# Reading a minibinder's interface with a TF-B3 domain

The starting design is a 94-residue minibinder that lays its first strand along a target strand and rests its third helix on a largely nonpolar patch beside it. The target is a TF-B3 domain-containing protein from Saliceae.

Target: MEPVHLLTKKLKKSHISHALSIPIHALKAFPIPEGAHMMNFEAVDATDNAWRFCLSTRLTGAYPKPVLLRSSWHRFVEQKGLASGDRVVFFMERDEADDMVRRYTVRAQRKVTTLMGQDVWVDVEHLPLYGL

Starting design: MKLKLEKYSVYVDFGKKAAEEVAEVLKEIGEGGYEKYKELVKKRKKSKAEKFVIALYDLIMKMFGVDLKNLGHMEISLTDGTVMIKVSFDKLVN

Predicted structure:
Amino acid sequence: MEPVHLLTKKLKKSHISHALSIPIHALKAFPIPEGAHMMNFEAVDATDNAWRFCLSTRLTGAYPKPVLLRSSWHRFVEQKGLASGDRVVFFMERDEADDMVRRYTVRAQRKVTTLMGQDVWVDVEHLPLYGL
Amino acid sequence: MKLKLEKYSVYVDFGKKAAEEVAEVLKEIGEGGYEKYKELVKKRKKSKAEKFVIALYDLIMKMFGVDLKNLGHMEISLTDGTVMIKVSFDKLVN
Repeated sequence: MEPVHLLTKKLKKSHISHALSIPIHALKAFPIPEGAHMMNFEAVDATDNAWRFCLSTRLTGAYPKPVLLRSSWHRFVEQKGLASGDRVVFFMERDEADDMVRRYTVRAQRKVTTLMGQDVWVDVEHLPLYGL
Repeated sequence: MKLKLEKYSVYVDFGKKAAEEVAEVLKEIGEGGYEKYKELVKKRKKSKAEKFVIALYDLIMKMFGVDLKNLGHMEISLTDGTVMIKVSFDKLVN
């Protein structure tokens, strides 16, 4: 099965330093247990390493404001060397048999150029200076 | 000296129609290989999608130090509700 795109987030300075805000439309892909406000999930990166994230929603106020909590999100930011202007993309794969989520994937990406008016992105793990 | 194949990806955002046009050209080159790419470069009149694909391949070869003659596998995907084109290729590394 082809991965299903869940969200793309171009990172701002606040996302680098704090929690990652998530668009509300992406919540449908995260089956938060009834009555719960949080869900842990794993996502596999471009080099097959698994990362644990905690998705939190608020039940108070006029509408939910979902985020990936800073503690788990910031470890990913630090290890990938993410900065303002980079982006993160989440996908999911469903199990063929029962339509349940089989796994999530995450891609940390950096813009390397603009080509004929189109931004070109690559996974940060594959850039020449990764890990320096 | 040991050589390994690693999979690299390049991502480009488009509107849905443009993404489909570019993906079609990329699929033709993926199936026809270097010879199909040479045919594309030689065409007298080229679409915007064809011009973009030529430029993208040049970028990939220069950025990753690969030769189009030696590209093994190329996979193109469009995801539902997205305009992202993913071009994946194998690169021989030490």

The binder's Tyr11 pairs through its backbone with the target's Trp121. On the third helix, binder Phe52, Ala55 and Leu56 gather around target Leu115, while binder Leu59, Met63 and Phe64 cover a stretch that includes target Val112, Val120 and Val122.

All structures are predicted, and every effect comes from comparing modelled interfaces, with nothing measured. Each round mutates the baseline, meaning the best design so far.

## Round 1: How does the third helix respond to F52Y + L56I?

The pair scores below the baseline and is dropped. Binder Tyr52 gains a hydrogen bond to the backbone of target Met116 but loses the contact Phe52 made with target Leu115. Branched Ile56 only grazes that leucine. Although binder Leu59 now reaches it, looser packing around target Leu115 may explain the decline.

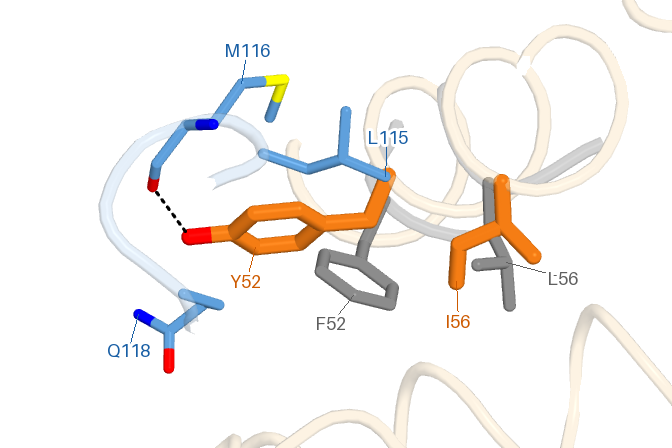
F52Y + L56I beside Leu115, Met116 and Gln118, with old side chains gray, new ones orange and target residues blue. Dashes in these pictures mark polar contacts in a single prediction; the text goes by what most predictions agree on, which may be fewer bonds.

## Round 2: What comes of F14N + T82Y?

Computed binding holds about level, so the baseline stays. On the binder's first strand, Asn14 lies against target Gln118 as Phe14 did, suggesting that a ring is optional here. In a binder loop, Tyr82 gives up the threonine's contact with target His5 at no evident net cost.

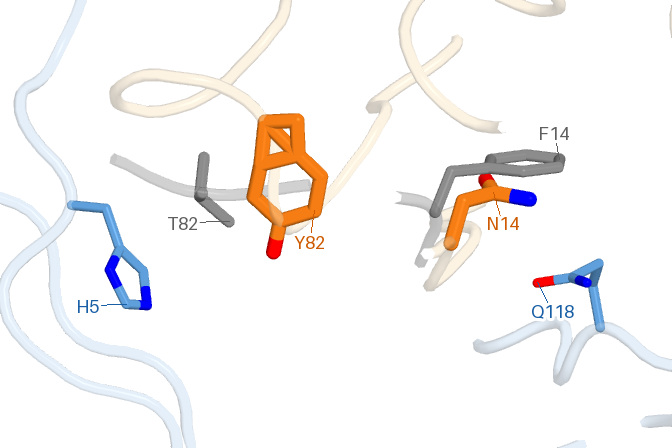
F14N + T82Y with target His5 and Gln118.

## Round 3: What happens with K7H + S47T?

This design scores above the baseline and replaces it. Binder position 7, on the first strand, only brushes target His126 before and after, and loop position 47 makes no lasting contact. Binder Asp13 gains a backbone hydrogen bond to target Gln118, so the benefit may be indirect, and neither mutation can be singled out.

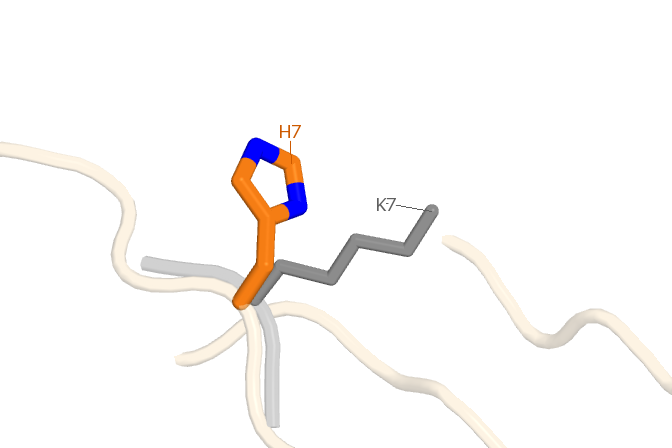
K7H, with no target residue near enough to draw.

## Round 4: Where does D13N + M74F lead?

Computed binding goes up, and both mutations carry forward. Binder Asp13 had a salt bridge to target Arg87 and the backbone bond to target Gln118; neutral Asn13 has just a hydrogen bond to the arginine. Position 74, on the binder's second strand, has no stable target contact either way. These contacts do not account for the gain.

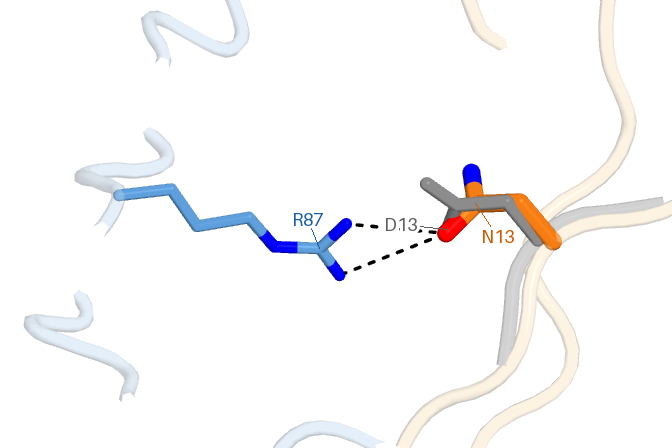
D13N next to target Arg87.

## Round 5: What is the effect of H7L + K51E?

The result scores far below the baseline and is discarded. Binder Leu7 still skims target His126, and Glu51 on the third helix still leans on target Met116. Elsewhere, binder Asp80 loses a hydrogen bond to target His25. The charge reversal at 51 could be unfavorable, but the contacts explain little of so large a fall.

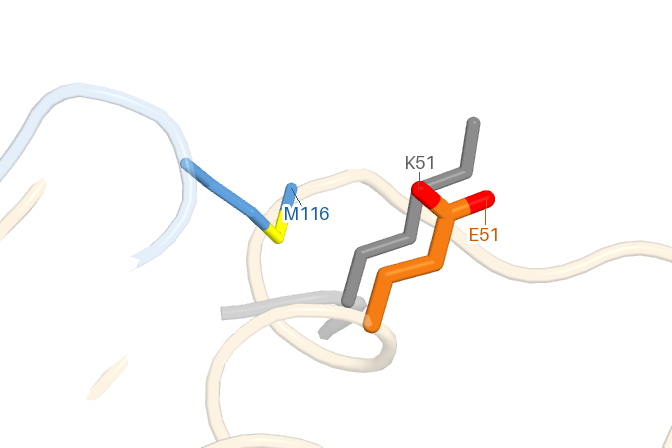
K51E beside target Met116.

## Round 6: How does K51Q + L56Q fare?

Computed binding goes down sharply, and the baseline stands. Binder Lys51 and Leu56 lay against target Met116 and Leu115, respectively, but the mutant cannot be placed reliably. A polar amide plausibly suits the greasy surroundings of position 56 poorly, though the lost lysine may matter too.

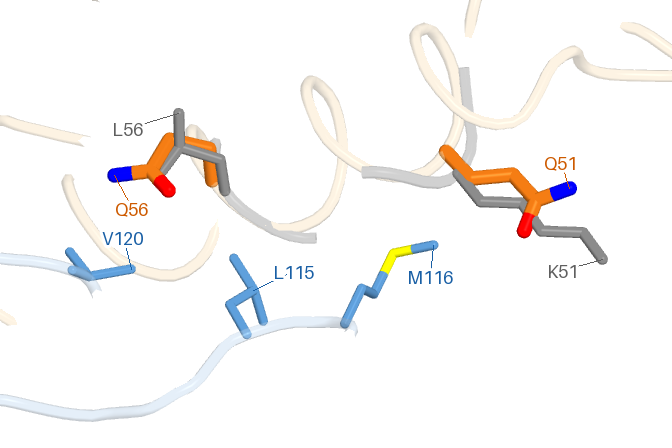
K51Q + L56Q with target Leu115, Met116 and Val120.

## Round 7: What does N13D + F14M do on the first strand?

It scores below the baseline and is set aside. Binder Asp13 restores the salt bridge to target Arg87, and Met14 keeps the phenylalanine's contact with target Gln118. Since Asn14 was tolerated earlier, position 13 is the likelier cause, although methionine could carry its own cost.

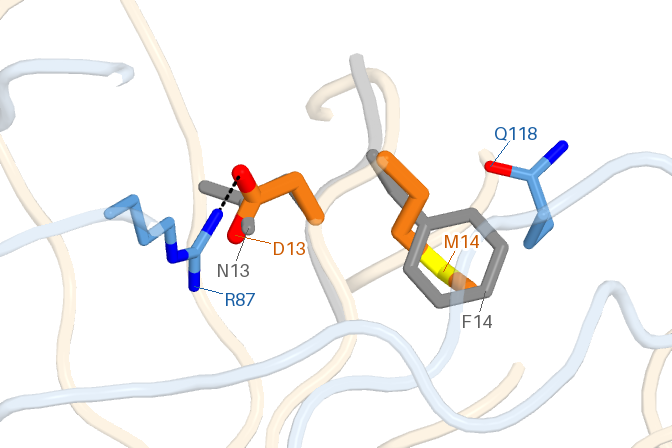
N13D + F14M near target Arg87 and Gln118.

## Round 8: What follows from L56H + L78K?

A steep drop in computed binding rules this pair out. Binder Leu56 sat against target Leu115, while Leu78, on the second strand, hardly reached target His5. No trustworthy placement emerges, so the new contacts are unknown. This is another decline involving position 56, hinting that leucine's shape and nonpolar character both matter.

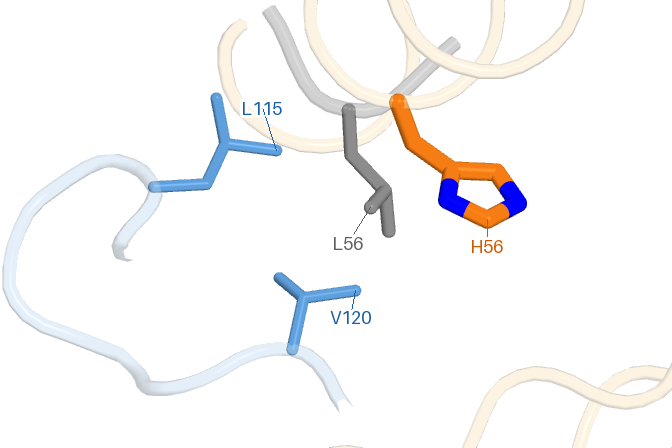
L56H near target Leu115 and Val120.

## Round 9: How does N13D + M63E compare?

Computed binding goes down, and neither mutation is kept. The salt bridge from binder Asp13 to target Arg87 returns, but Glu63 on the third helix loses the methionine's contact with target Val112. A carboxylate is a poor partner for valine, so either mutation could be responsible.

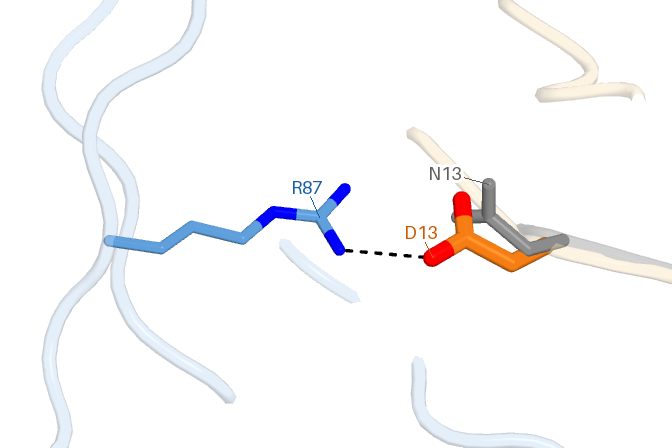
N13D facing target Arg87.

## Round 10: What does S9Y + Y11R mean for the first strand?

The mutant scores far below the baseline, which remains in place. Binder Tyr11 nestled against target Gln109, Trp121 and Asp123, with hydrogen bonds to the last two, while Ser9 made only glancing contacts. The mutant's position is too uncertain to read. Arginine might be repelled by the target's nearby Arg87 and Arg107, or bulky Tyr9 might crowd the strand.

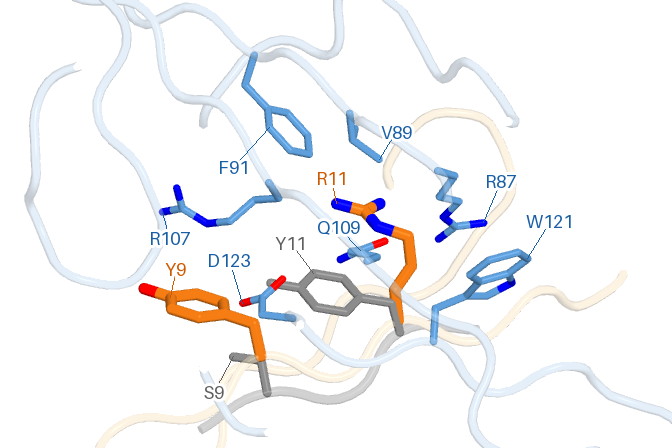
S9Y + Y11R with target Arg87, Val89, Phe91, Arg107, Gln109, Trp121 and Asp123.

## Round 11: What is the outcome of Y11S + F64N?

Computed binding goes down a long way, and the pair is dropped. Binder Ser11 keeps the backbone pairing with target Trp121 and hydrogen-bonds to target Gln109, but the ring's packing and its bond to target Asp123 vanish. Binder Asn64 loses the phenylalanine's hold on target Val122. Contacts shift elsewhere too, yet the gains apparently cannot replace two aromatic rings.

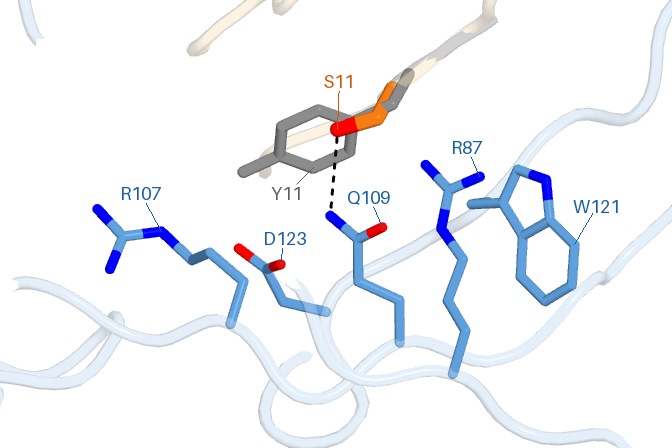
Y11S among target Arg87, Arg107, Gln109, Trp121 and Asp123.

## Round 12: What changes with H7K + S77F?

Scoring above the baseline, this design takes its place. Binder position 7 returns to lysine and still only brushes target His126. On the second strand, binder Ser77 scarcely met target Phe91, whereas Phe77 settles against both it and target Pro3. That added nonpolar contact is the likely reason, though it is not tested alone.

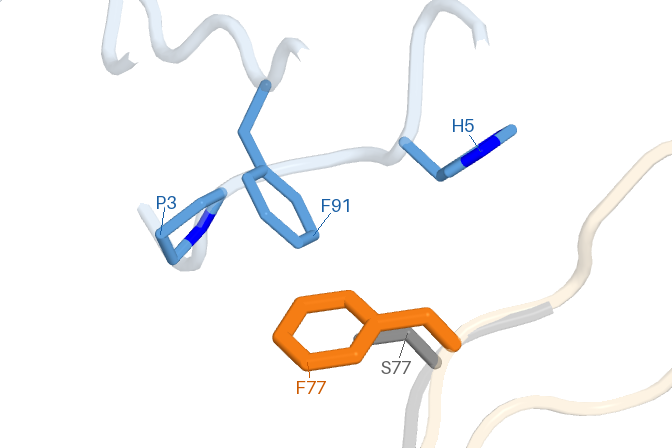
S77F with target Pro3, His5 and Phe91.

## Round 13: What results from F52Y + D80K?

Computed binding is essentially unchanged, and so is the baseline. Binder Tyr52 this time retains the phenylalanine's contacts with target Leu115, Met116 and Gln118. In a binder loop, Lys80 grazes target His25 much as the aspartate did. Tyrosine's apparent acceptability points toward L56I as the trouble in round 1, though the baseline has since changed.

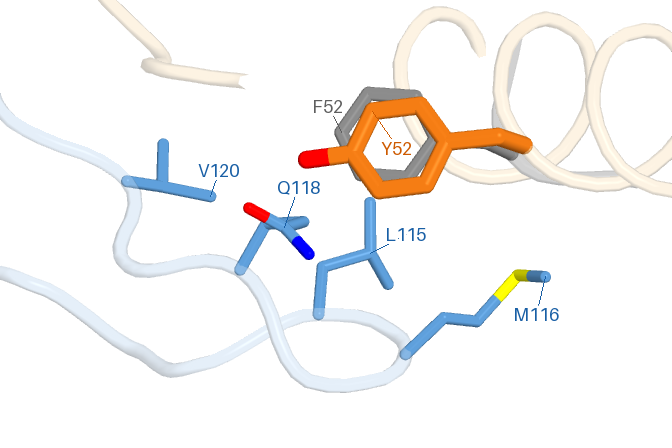
F52Y beside target Leu115, Met116, Gln118 and Val120.

## Round 14: How do the strands take S9Q + L78Q?

The design scores about even with the baseline and is not adopted. Like the serine, binder Gln9 only skims target Trp121, Val122, Asp123 and His126, and binder Gln78 stays marginal to target His5. Both positions seem peripheral, which casts more suspicion on L56H and Y11R in their rounds, although the partner mutations there were different.

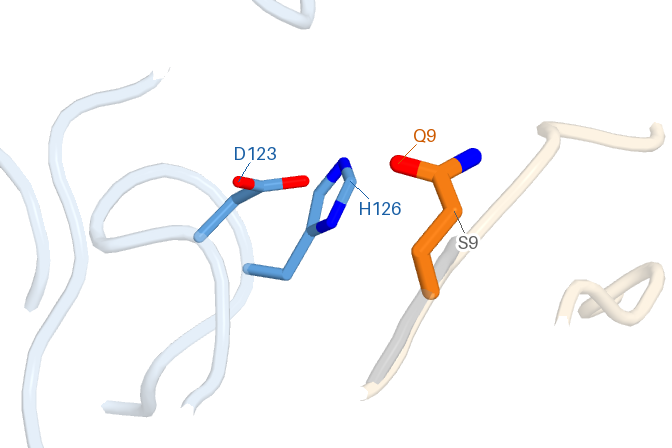
S9Q near target Asp123 and His126.

## Round 15: What does V12A + K48F bring?

Computed binding barely moves, so the baseline is retained. Binder Ala12 gives up the valine's packing against target Gln118 and Val120 and merely brushes target Asp119. On the third helix, Phe48 turns the lysine's faint contact with target Met116 into a fuller one. The loss and gain may cancel, or both may be minor.

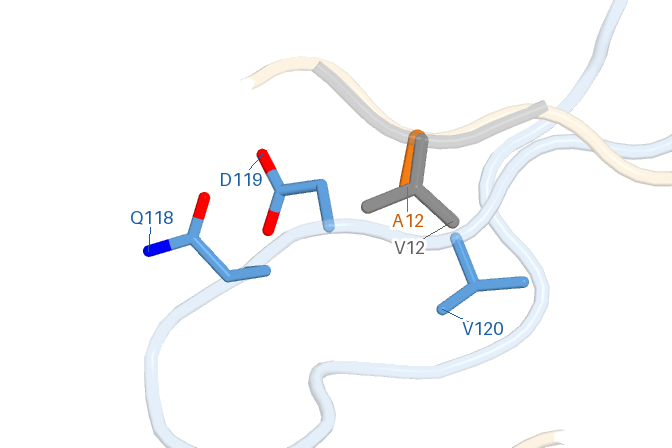
V12A with target Gln118, Asp119 and Val120.

## Round 16: What happens under A55E + L78Q?

The pair scores level with the baseline and is left behind. Binder Glu55 keeps the alanine's contact with target Leu115 and extends to target Met116, perhaps packing with its carbon stem while its charge stays in water. Binder Gln78 again hardly meets target His5.

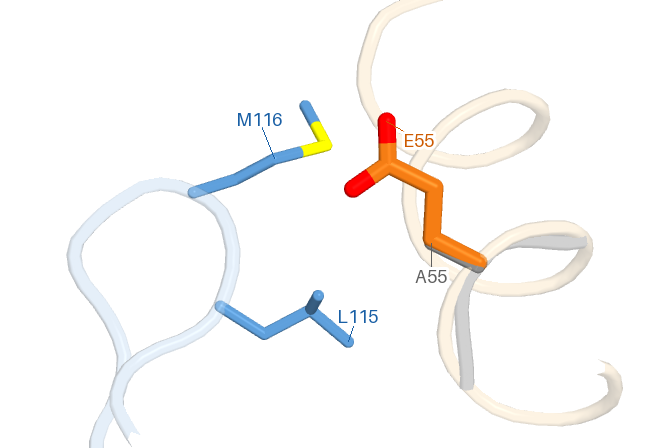
A55E beside target Leu115 and Met116.

## What the predictions favor

The best design comes from round 12 and carries D13N + S47T + M74F + S77F. It scores far above the start, with a confidently predicted interface.

Final design: MKLKLEKYSVYVNFGKKAAEEVAEVLKEIGEGGYEKYKELVKKRKKTKAEKFVIALYDLIMKMFGVDLKNLGHFEIFLTDGTVMIKVSFDKLVN

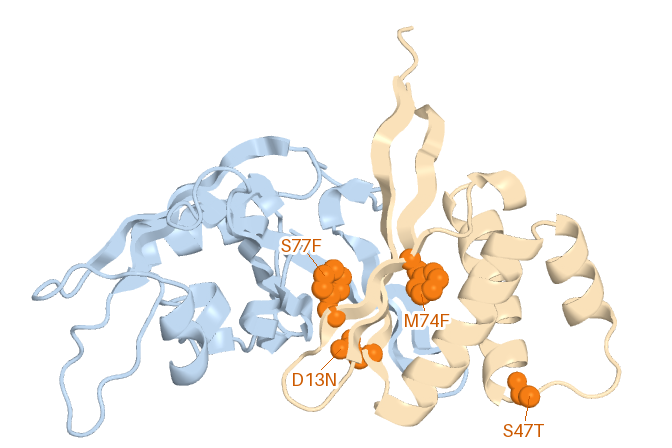
The final complex, with the target pale blue, the binder pale orange and side chains that differ from the start as orange spheres.

Because mutations came in pairs, each preference is an inference. On the binder's first strand, the predictions favor Tyr11, whose ring and backbone both engage target Trp121, and neutral Asn13 opposite target Arg87. On the third helix, they favor an aromatic at 52 and leucine at 56 around target Leu115, lysine at 51 beside target Met116, and nonpolar Leu59, Met63 and Phe64 over the target's valines. On the second strand, they favor Phe77 against target Pro3 and Phe91.

Binder positions 9, 14, 55 and 78 appear to accept some polar replacements. The changes to avoid, as modelled, are removing the ring at 11, replacing Lys51 or Leu56, putting polar groups at 63 or 64, and choosing aspartate at 13 simply for its salt bridge.